# Shaping a minibinder against the strand and helices of SecB

The site on SecB, a bacterial protein-export chaperone, poses a mixed chemical problem. An exposed β-strand offers backbone hydrogen bonds, while the helices beside it present nonpolar side chains mingled with charged and polar ones. An 84-residue minibinder has to accommodate both surfaces at once.

Target sequence: MAEQKTDGIDTNPVTVALQRVYVKDSSFEAPNSPAIFSGEWRPNVSLNIATKTSELGDGAYEAVLSLTTEAKQGDKTAFLIEVEQAGVFILKGLQAEDLQRALITFCPQQLYPYAREVVADMSTKGGFPALQLQPVNFDAVAAEAIRRQQQEQPAQPDAAPEASH

Starting binder: KQKIRLKNSKDSDNYFVILFNYDSETGEEVLAVIWPDGDDLYVYVKNDKESGDFKVPKSDIDELLEKLEEYGVDTDLFEFVLED

The two are predicted to dock like this:
Amino acid sequence: MAEQKTDGIDTNPVTVALQRVYVKDSSFEAPNSPAIFSGEWRPNVSLNIATKTSELGDGAYEAVLSLTTEAKQGDKTAFLIEVEQAGVFILKGLQAEDLQRALITFCPQQLYPYAREVVADMSTKGGFPALQLQPVNFDAVAAEAIRRQQQEQPAQPDAAPEASH
Amino acid sequence: KQKIRLKNSKDSDNYFVILFNYDSETGEEVLAVIWPDGDDLYVYVKNDKESGDFKVPKSDIDELLEKLEEYGVDTDLFEFVLED
Repeated sequence: MAEQKTDGIDTNPVTVALQRVYVKDSSFEAPNSPAIFSGEWRPNVSLNIATKTSELGDGAYEAVLSLTTEAKQGDKTAFLIEVEQAGVFILKGLQAEDLQRALITFCPQQLYPYAREVVADMSTKGGFPALQLQPVNFDAVAAEAIRRQQQEQPAQPDAAPEASH
Repeated sequence: KQKIRLKNSKDSDNYFVILFNYDSETGEEVLAVIWPDGDDLYVYVKNDKESGDFKVPKSDIDELLEKLEEYGVDTDLFEFVLED
């Protein structure tokens, strides 16, 4: 096997692996059941997502994607779901910029489908139709934030388009 | 009610928060990336109409919430918690 055939510039092997996937915490609340079931099911859905990573050593990182969603029927909460979806990632052989990008975008992107399934499962268990969350593109969003963070360390100005960040 | 945890440590770390707020009634999306750095939080935020960036002190979560509301985030659904 010729691992070093790509372009001949960087021969160090890169390891990107998801070693373990698990829920660290979850909750479900349905404060207005059973009365909420008598209405027509047309929920307004709100979704909040937060992520963080922690270094475990030896190229291992724990990424946690915290997902909170609320379904309202009219002005009443039908249910509120919280999920802390975690994974242990092995990220080796990456330059600092690529490692940072992987932690910020790749890791949560891999975890989101698992968290989405937990939400669908919990909503069904609550007696509601399964809530199917829409996809989220973490790479598109975080790319701008990563670029800004890497460039702004020296400058402290505000306002002016080029001078502020 | 819902807790979004922000790192209080001043040490360099690969830590950030992505906040995605979606309202199915209006179809509005707001996406924010929050990056702790020292005593400050750097924020990039985007909704369907505009994007912006700003910096707030970690000690002033109310300012963070106010600015996010200007971009359409429903701040009644969550709170920020500084954690060590």

All structures and binding effects here are a model's predictions, presumably reasonable guesses, and none has been measured. Mutations are always in the binder, and each trial is compared with the parent sequence, the best design up to that point.

## Trial 1: K1E and I18L

The K1E/I18L variant has about the same predicted affinity as the parent sequence. Loop residue K1 only grazes target E82, and glutamate finds no steady partner. In binder strand 2, leucine keeps isoleucine's contact with target F138 and adds packing and a backbone hydrogen bond with target I49. These extra contacts bring no evident benefit, and neither mutation is kept.

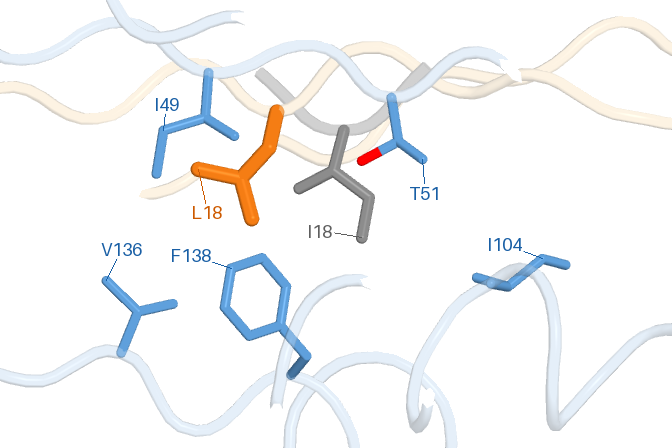
I18L near target I49, T51 and F138, with the old side chain gray, the new one orange and target residues blue. Throughout, dashed lines are the polar contacts of just the one model drawn; a bond that most other predictions lack is treated as absent in the text.

## Trial 2: W35L

W35L is predicted to enhance affinity. In binder strand 3, tryptophan lies against target I104 and Q149, whereas leucine meets A145, I146 and Q149 along one helix. The smaller aliphatic group probably fits this surface better. Binder P36 also gains a backbone hydrogen bond to target Q149, although binder D53 loses its salt bridge with target R148. W35L joins the parent sequence.

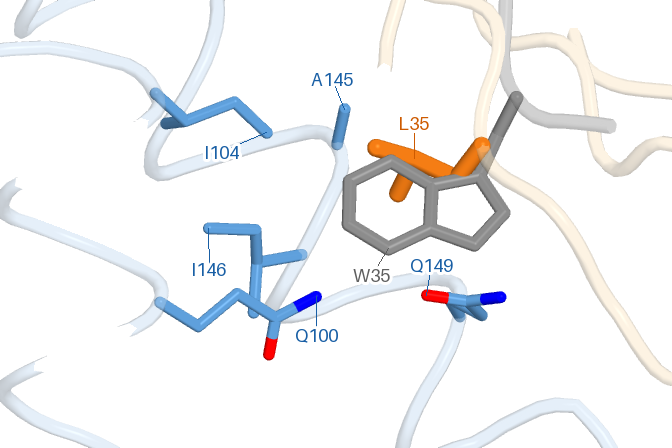
W35L beside target I104, A145, I146 and Q149.

## Trial 3: R5Q and F16W

All told, the R5Q/F16W variant is expected to bind much like its parent. Neither residue at position 5 holds a steady target contact. In strand 2, F16 touches target T51, I104 and P108, while tryptophan touches Q100 and I104. The larger ring seems simply to trade one patch for another, and the parent sequence stays.

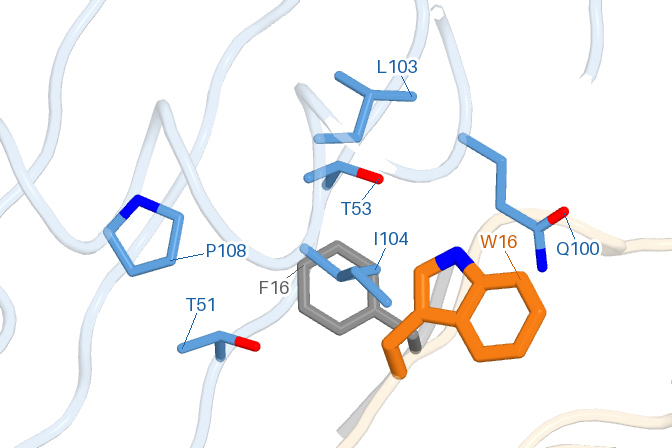
F16W among target T51, Q100, I104 and P108.

## Trial 4: L31K

L31K is likely an improvement. Both side chains at this strand 3 position rest against target V141, which lysine can do with its methylene groups, so the local contact does not explain the gain. The binder shifts, however: its I18 now pairs with the backbone of target T51 and touches I104, and its L19 reaches target A50. That new seating may be the benefit. L31K is carried forward.

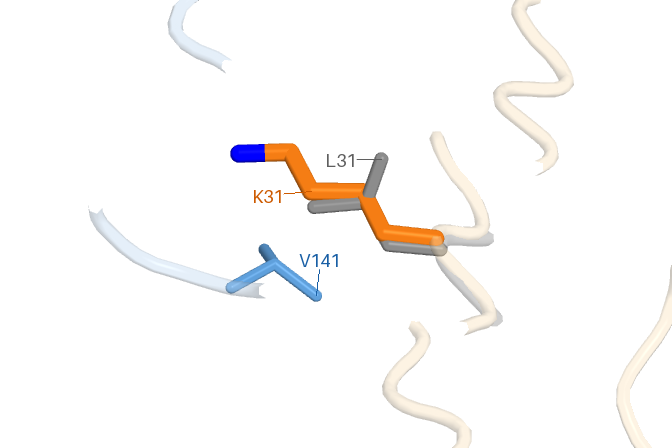
L31K next to target V141.

## Trial 5: I18T, F20I and F78A

With I18T, F20I and F78A, predicted binding goes down. T18 loses the backbone bond to target T51 and firm contact with I104 and F138. I20 keeps target V136 but gives up both packing and backbone pairing with I49. In strand 6, A78 no longer reaches target N48. Stripping away so much nonpolar surface probably loosens the interface, though the blame cannot be divided. All three are discarded.

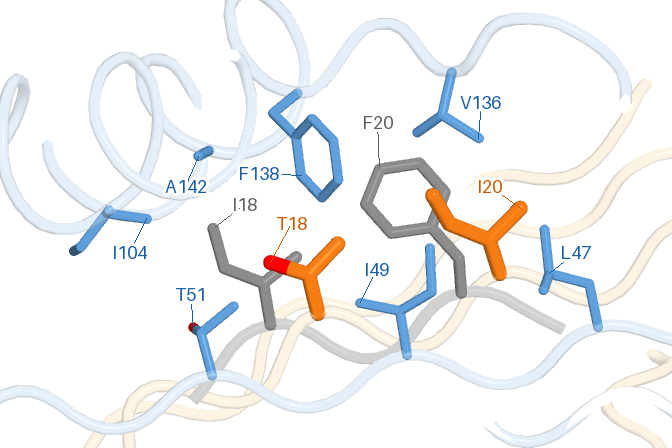
I18T and F20I near target I49, T51, I104, V136 and F138.

## Trial 6: S51E

The S51E variant matches its parent in computed affinity. In binder strand 5, serine only brushes target R148. Glutamate forms a salt bridge with it but also approaches the like-charged target E144, so attraction and repulsion may cancel. The mutation is not kept here.

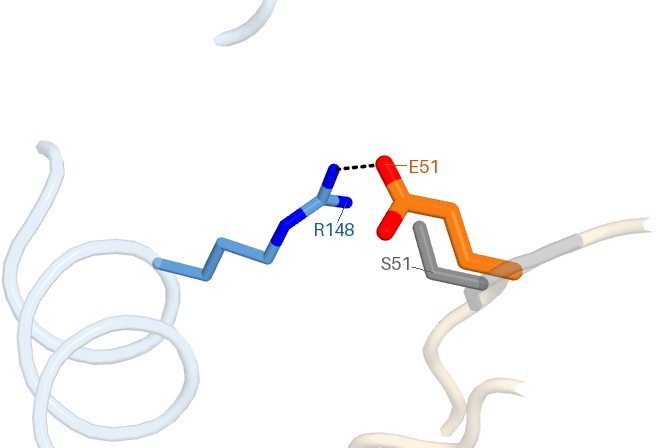
S51E beside target R148.

## Trial 7: E25Q and Y42L

Together, E25Q and Y42L are predicted to reduce affinity. Loop residue E25 hydrogen-bonds to target N44, whereas glutamine turns to the backbone of target R42. In binder strand 4, Y42 covers target R148 and Q149, but leucine reaches only Q149. The binder also slips, with its I18 pairing with target I49 instead of T51 and leaving I104. Either lost contact, or the slip, could be responsible. The parent sequence stands.

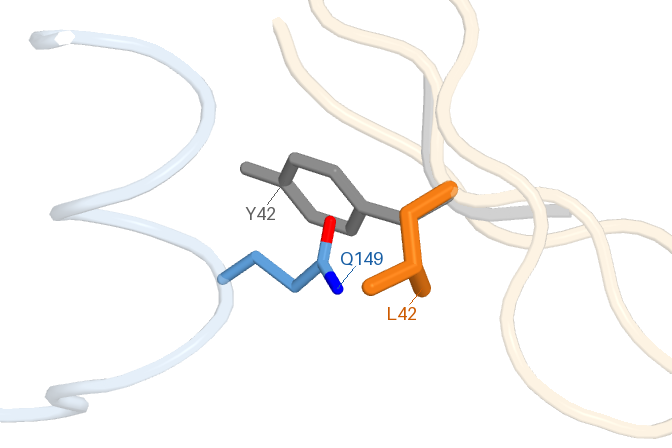
Y42L near target Q149, with the old binder superposed on the new pose.

## Trial 8: R5T, Y44M and D53N

On balance, R5T/Y44M/D53N is modelled to bind more weakly. Binder Y44, in strand 4, spans target V141, E144, A145 and R148, and methionine retains only E144. Binder R5 and D53 have only marginal contacts to lose. Removing the broad aromatic face is thus the likeliest cause, though it is not tested alone. Binder I18 again slips from target T51 to I49, and the mutations are dropped.

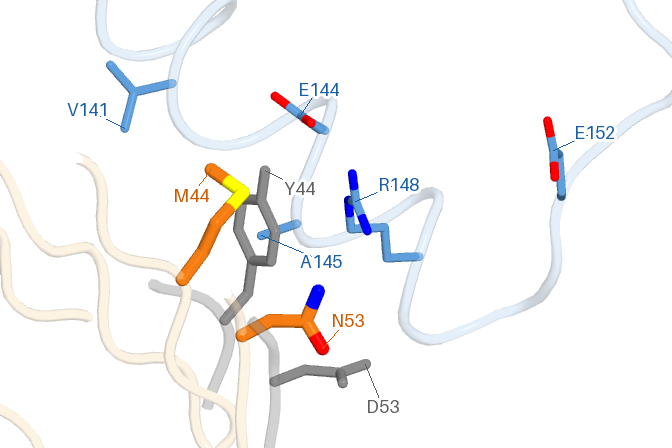
Y44M and D53N facing target V141, E144, A145, R148 and E152.

## Trial 9: D13K, Y42F and S51E

D13K/Y42F/S51E is likely a step forward. Loop position 13 has no steady target contact before or after. Phenylalanine at 42 keeps target R148 and Q149 and adds E152. Binder E51 and D53 both form salt bridges with target R148, although E51 nears target E144 and binder D37 nears target E152. Since S51E alone makes no predicted difference, the gain presumably needs at least one of the other mutations. All three enter the parent sequence.

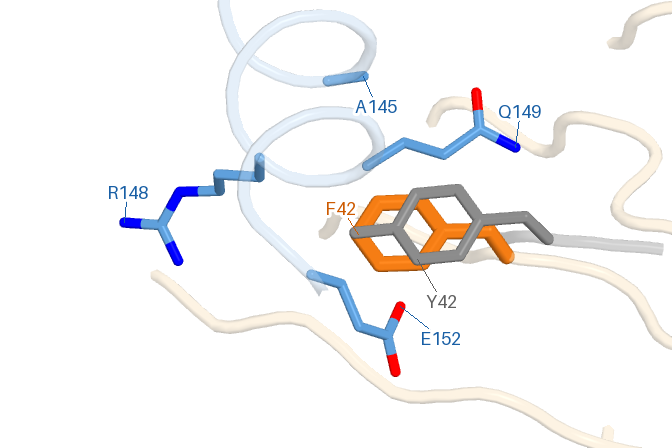
Y42F against target A145, R148, Q149 and E152.

## Trial 10: V33F, F42Y and F78S

With V33F, F42Y and F78S, predicted binding falls sharply. In strand 3, V33 touches target V141 and A145, but phenylalanine keeps only V141. Y42 loses target E152, and S78 loses target N48. The binder shifts, and its L35, Y44 and D53 each shed a helix contact. A bulky ring at 33 may prop the sheet away from the helix, but the other mutations could contribute. None is retained.

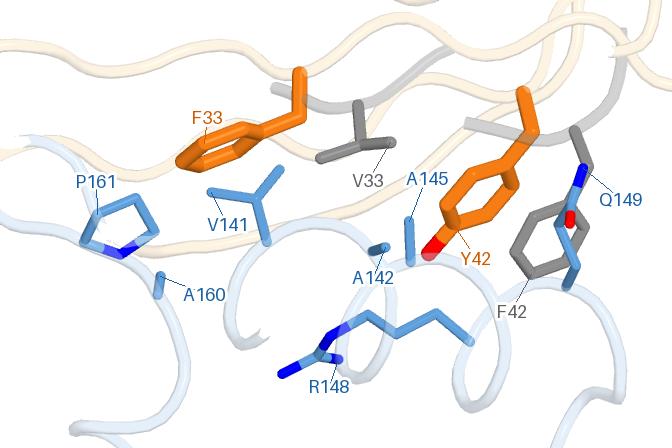
F42Y and V33F near target V141, A145, R148 and Q149.

## Trial 11: Q2I and Y15E

The Q2I/Y15E variant has higher predicted affinity than its parent. In strand 1, glutamine's hydrogen bond to target T68 gives way to isoleucine packing across target I49, A50, S66 and L67. Loop residue Y15 hardly meets target K52, whereas glutamate forms a salt bridge with it. Binder R5 and F16 also gain backbone bonds to target K52 and T53, respectively. Added burial and charge pairing could both help, and both mutations are kept.

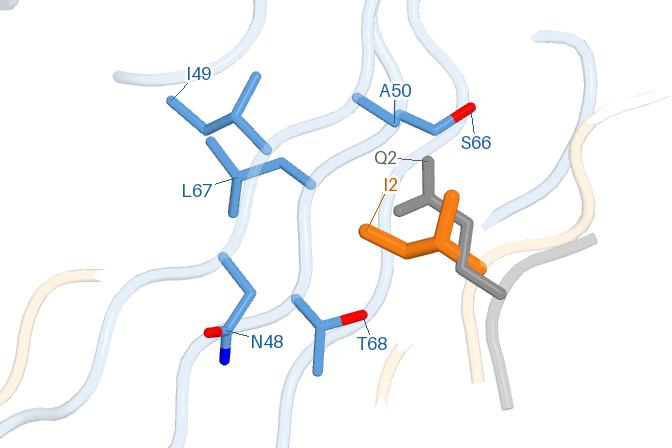
Q2I by target I49, A50, S66 and L67, with the old binder superposed on the new pose.

## Trial 12: L6R and L35A

L6R with L35A is predicted to lower affinity. Position 6, in strand 1, skims target K52 either way. L35 now touches target I104, A145, I146 and Q149, and alanine leaves only a faint contact with Q149. Although leucine outperforms tryptophan here, alanine is probably too small. Arginine near target K52 might also cost something. The parent sequence is unchanged.

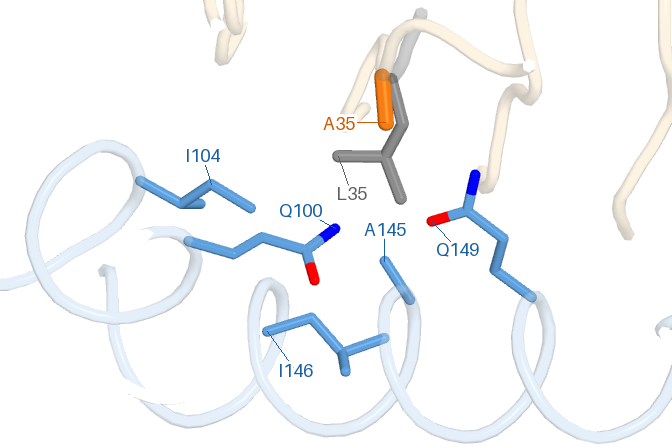
L35A facing target I104, A145, I146 and Q149.

## Trial 13: V17F, I18F and Y22I

Overall, V17F/I18F/Y22I is expected to bind less tightly. These strand 2 mutations preserve much of the local interface: F17 still touches target K52, I22 still pairs with target L47, and F18 keeps target T51 and F138 while trading I104 for V141. The clearer losses lie nearby, where binder E15's salt bridge and the backbone bonds from binder R5 and F16 disappear. That disruption may explain the decline, and the set is dropped.

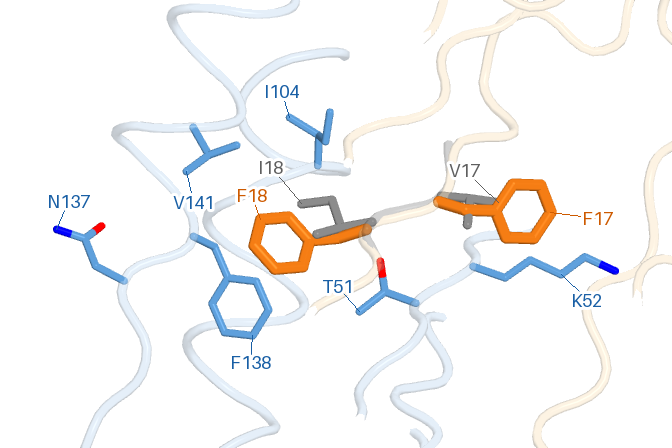
I18F and V17F near target T51, K52, I104, F138 and V141.

## Trial 14: F16Y, V33A and L77A

F16Y/V33A/L77A is likely an improvement. Tyrosine preserves F16's backbone pairing with target T53 and its contacts with Q100, L103 and I104. A33 largely withdraws from target V141 and A145, while loop residue A77 still touches target N48. These contacts do not explain the gain. Smaller side chains may let the binder settle, as its I18, S24 and F78 gain contacts with target T51, N44 and N48, respectively. All three are carried forward.

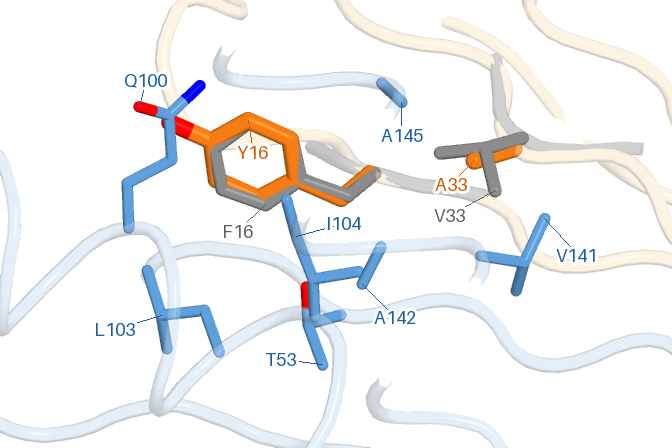
F16Y and V33A near target T53, Q100, L103, I104, V141 and A145.

## Trial 15: I18F

With I18F alone, predicted binding stays put. Phenylalanine retains the backbone bonds to target T51 and the F138 contact, exchanging packing against T51 and I104 for V141. This tolerance suggests that V17F or Y22I contributes to the loss in trial 13, although the parent differs. Isoleucine stays.

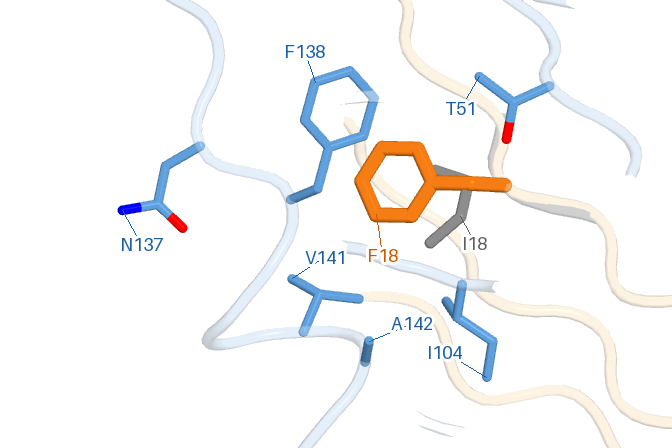
I18F among target T51, I104, F138 and V141.

## The final design

The best design comes from trial 14 and carries Q2I, D13K, Y15E, F16Y, L31K, V33A, W35L, Y42F, S51E and L77A. Its interface is modelled with confidence, and it is predicted to bind far better than the starting design.

Final binder: KIKIRLKNSKDSKNEYVILFNYDSETGEEVKAAILPDGDDLFVYVKNDKEEGDFKVPKSDIDELLEKLEEYGVDTDAFEFVLED

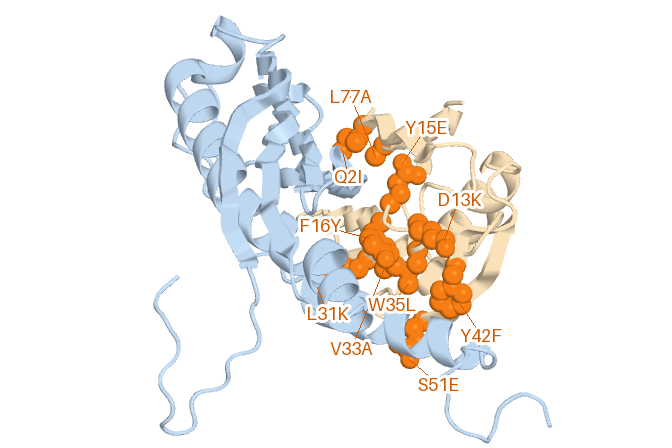
The final complex, with the target pale blue, the binder pale orange and side chains that differ from the start as orange spheres.

## What SecB wants from a binder

The predictions favor extended strand pairing, with binder positions 16, 18, 20, 22 and 24 matched to target T53, T51, I49, L47 and V45. Substantial hydrophobic side chains suit this edge: an aromatic at 16, isoleucine, leucine or phenylalanine at 18, and phenylalanine at 20. Isoleucine at 2 and phenylalanine at 78 cover the neighboring target sheet.

Against the helices, the predictions favor leucine at binder position 35, a small residue at 33, phenylalanine at 42 and tyrosine at 44. Lysine is preferred to leucine at 31, perhaps through its effect on the pose. Acidic residues at binder positions 15, 51 and 53 complement target K52 and R148, though a salt bridge next to a like charge may bring no net gain.

The predictions argue against bulk at binder position 33, alanine at 35, a small polar residue at 18, and removing the rings at 20, 42, 44 or 78. These warnings come from combined mutations, so each is less certain than the overall pattern of a well-paired strand flanked by snugly fitting side chains.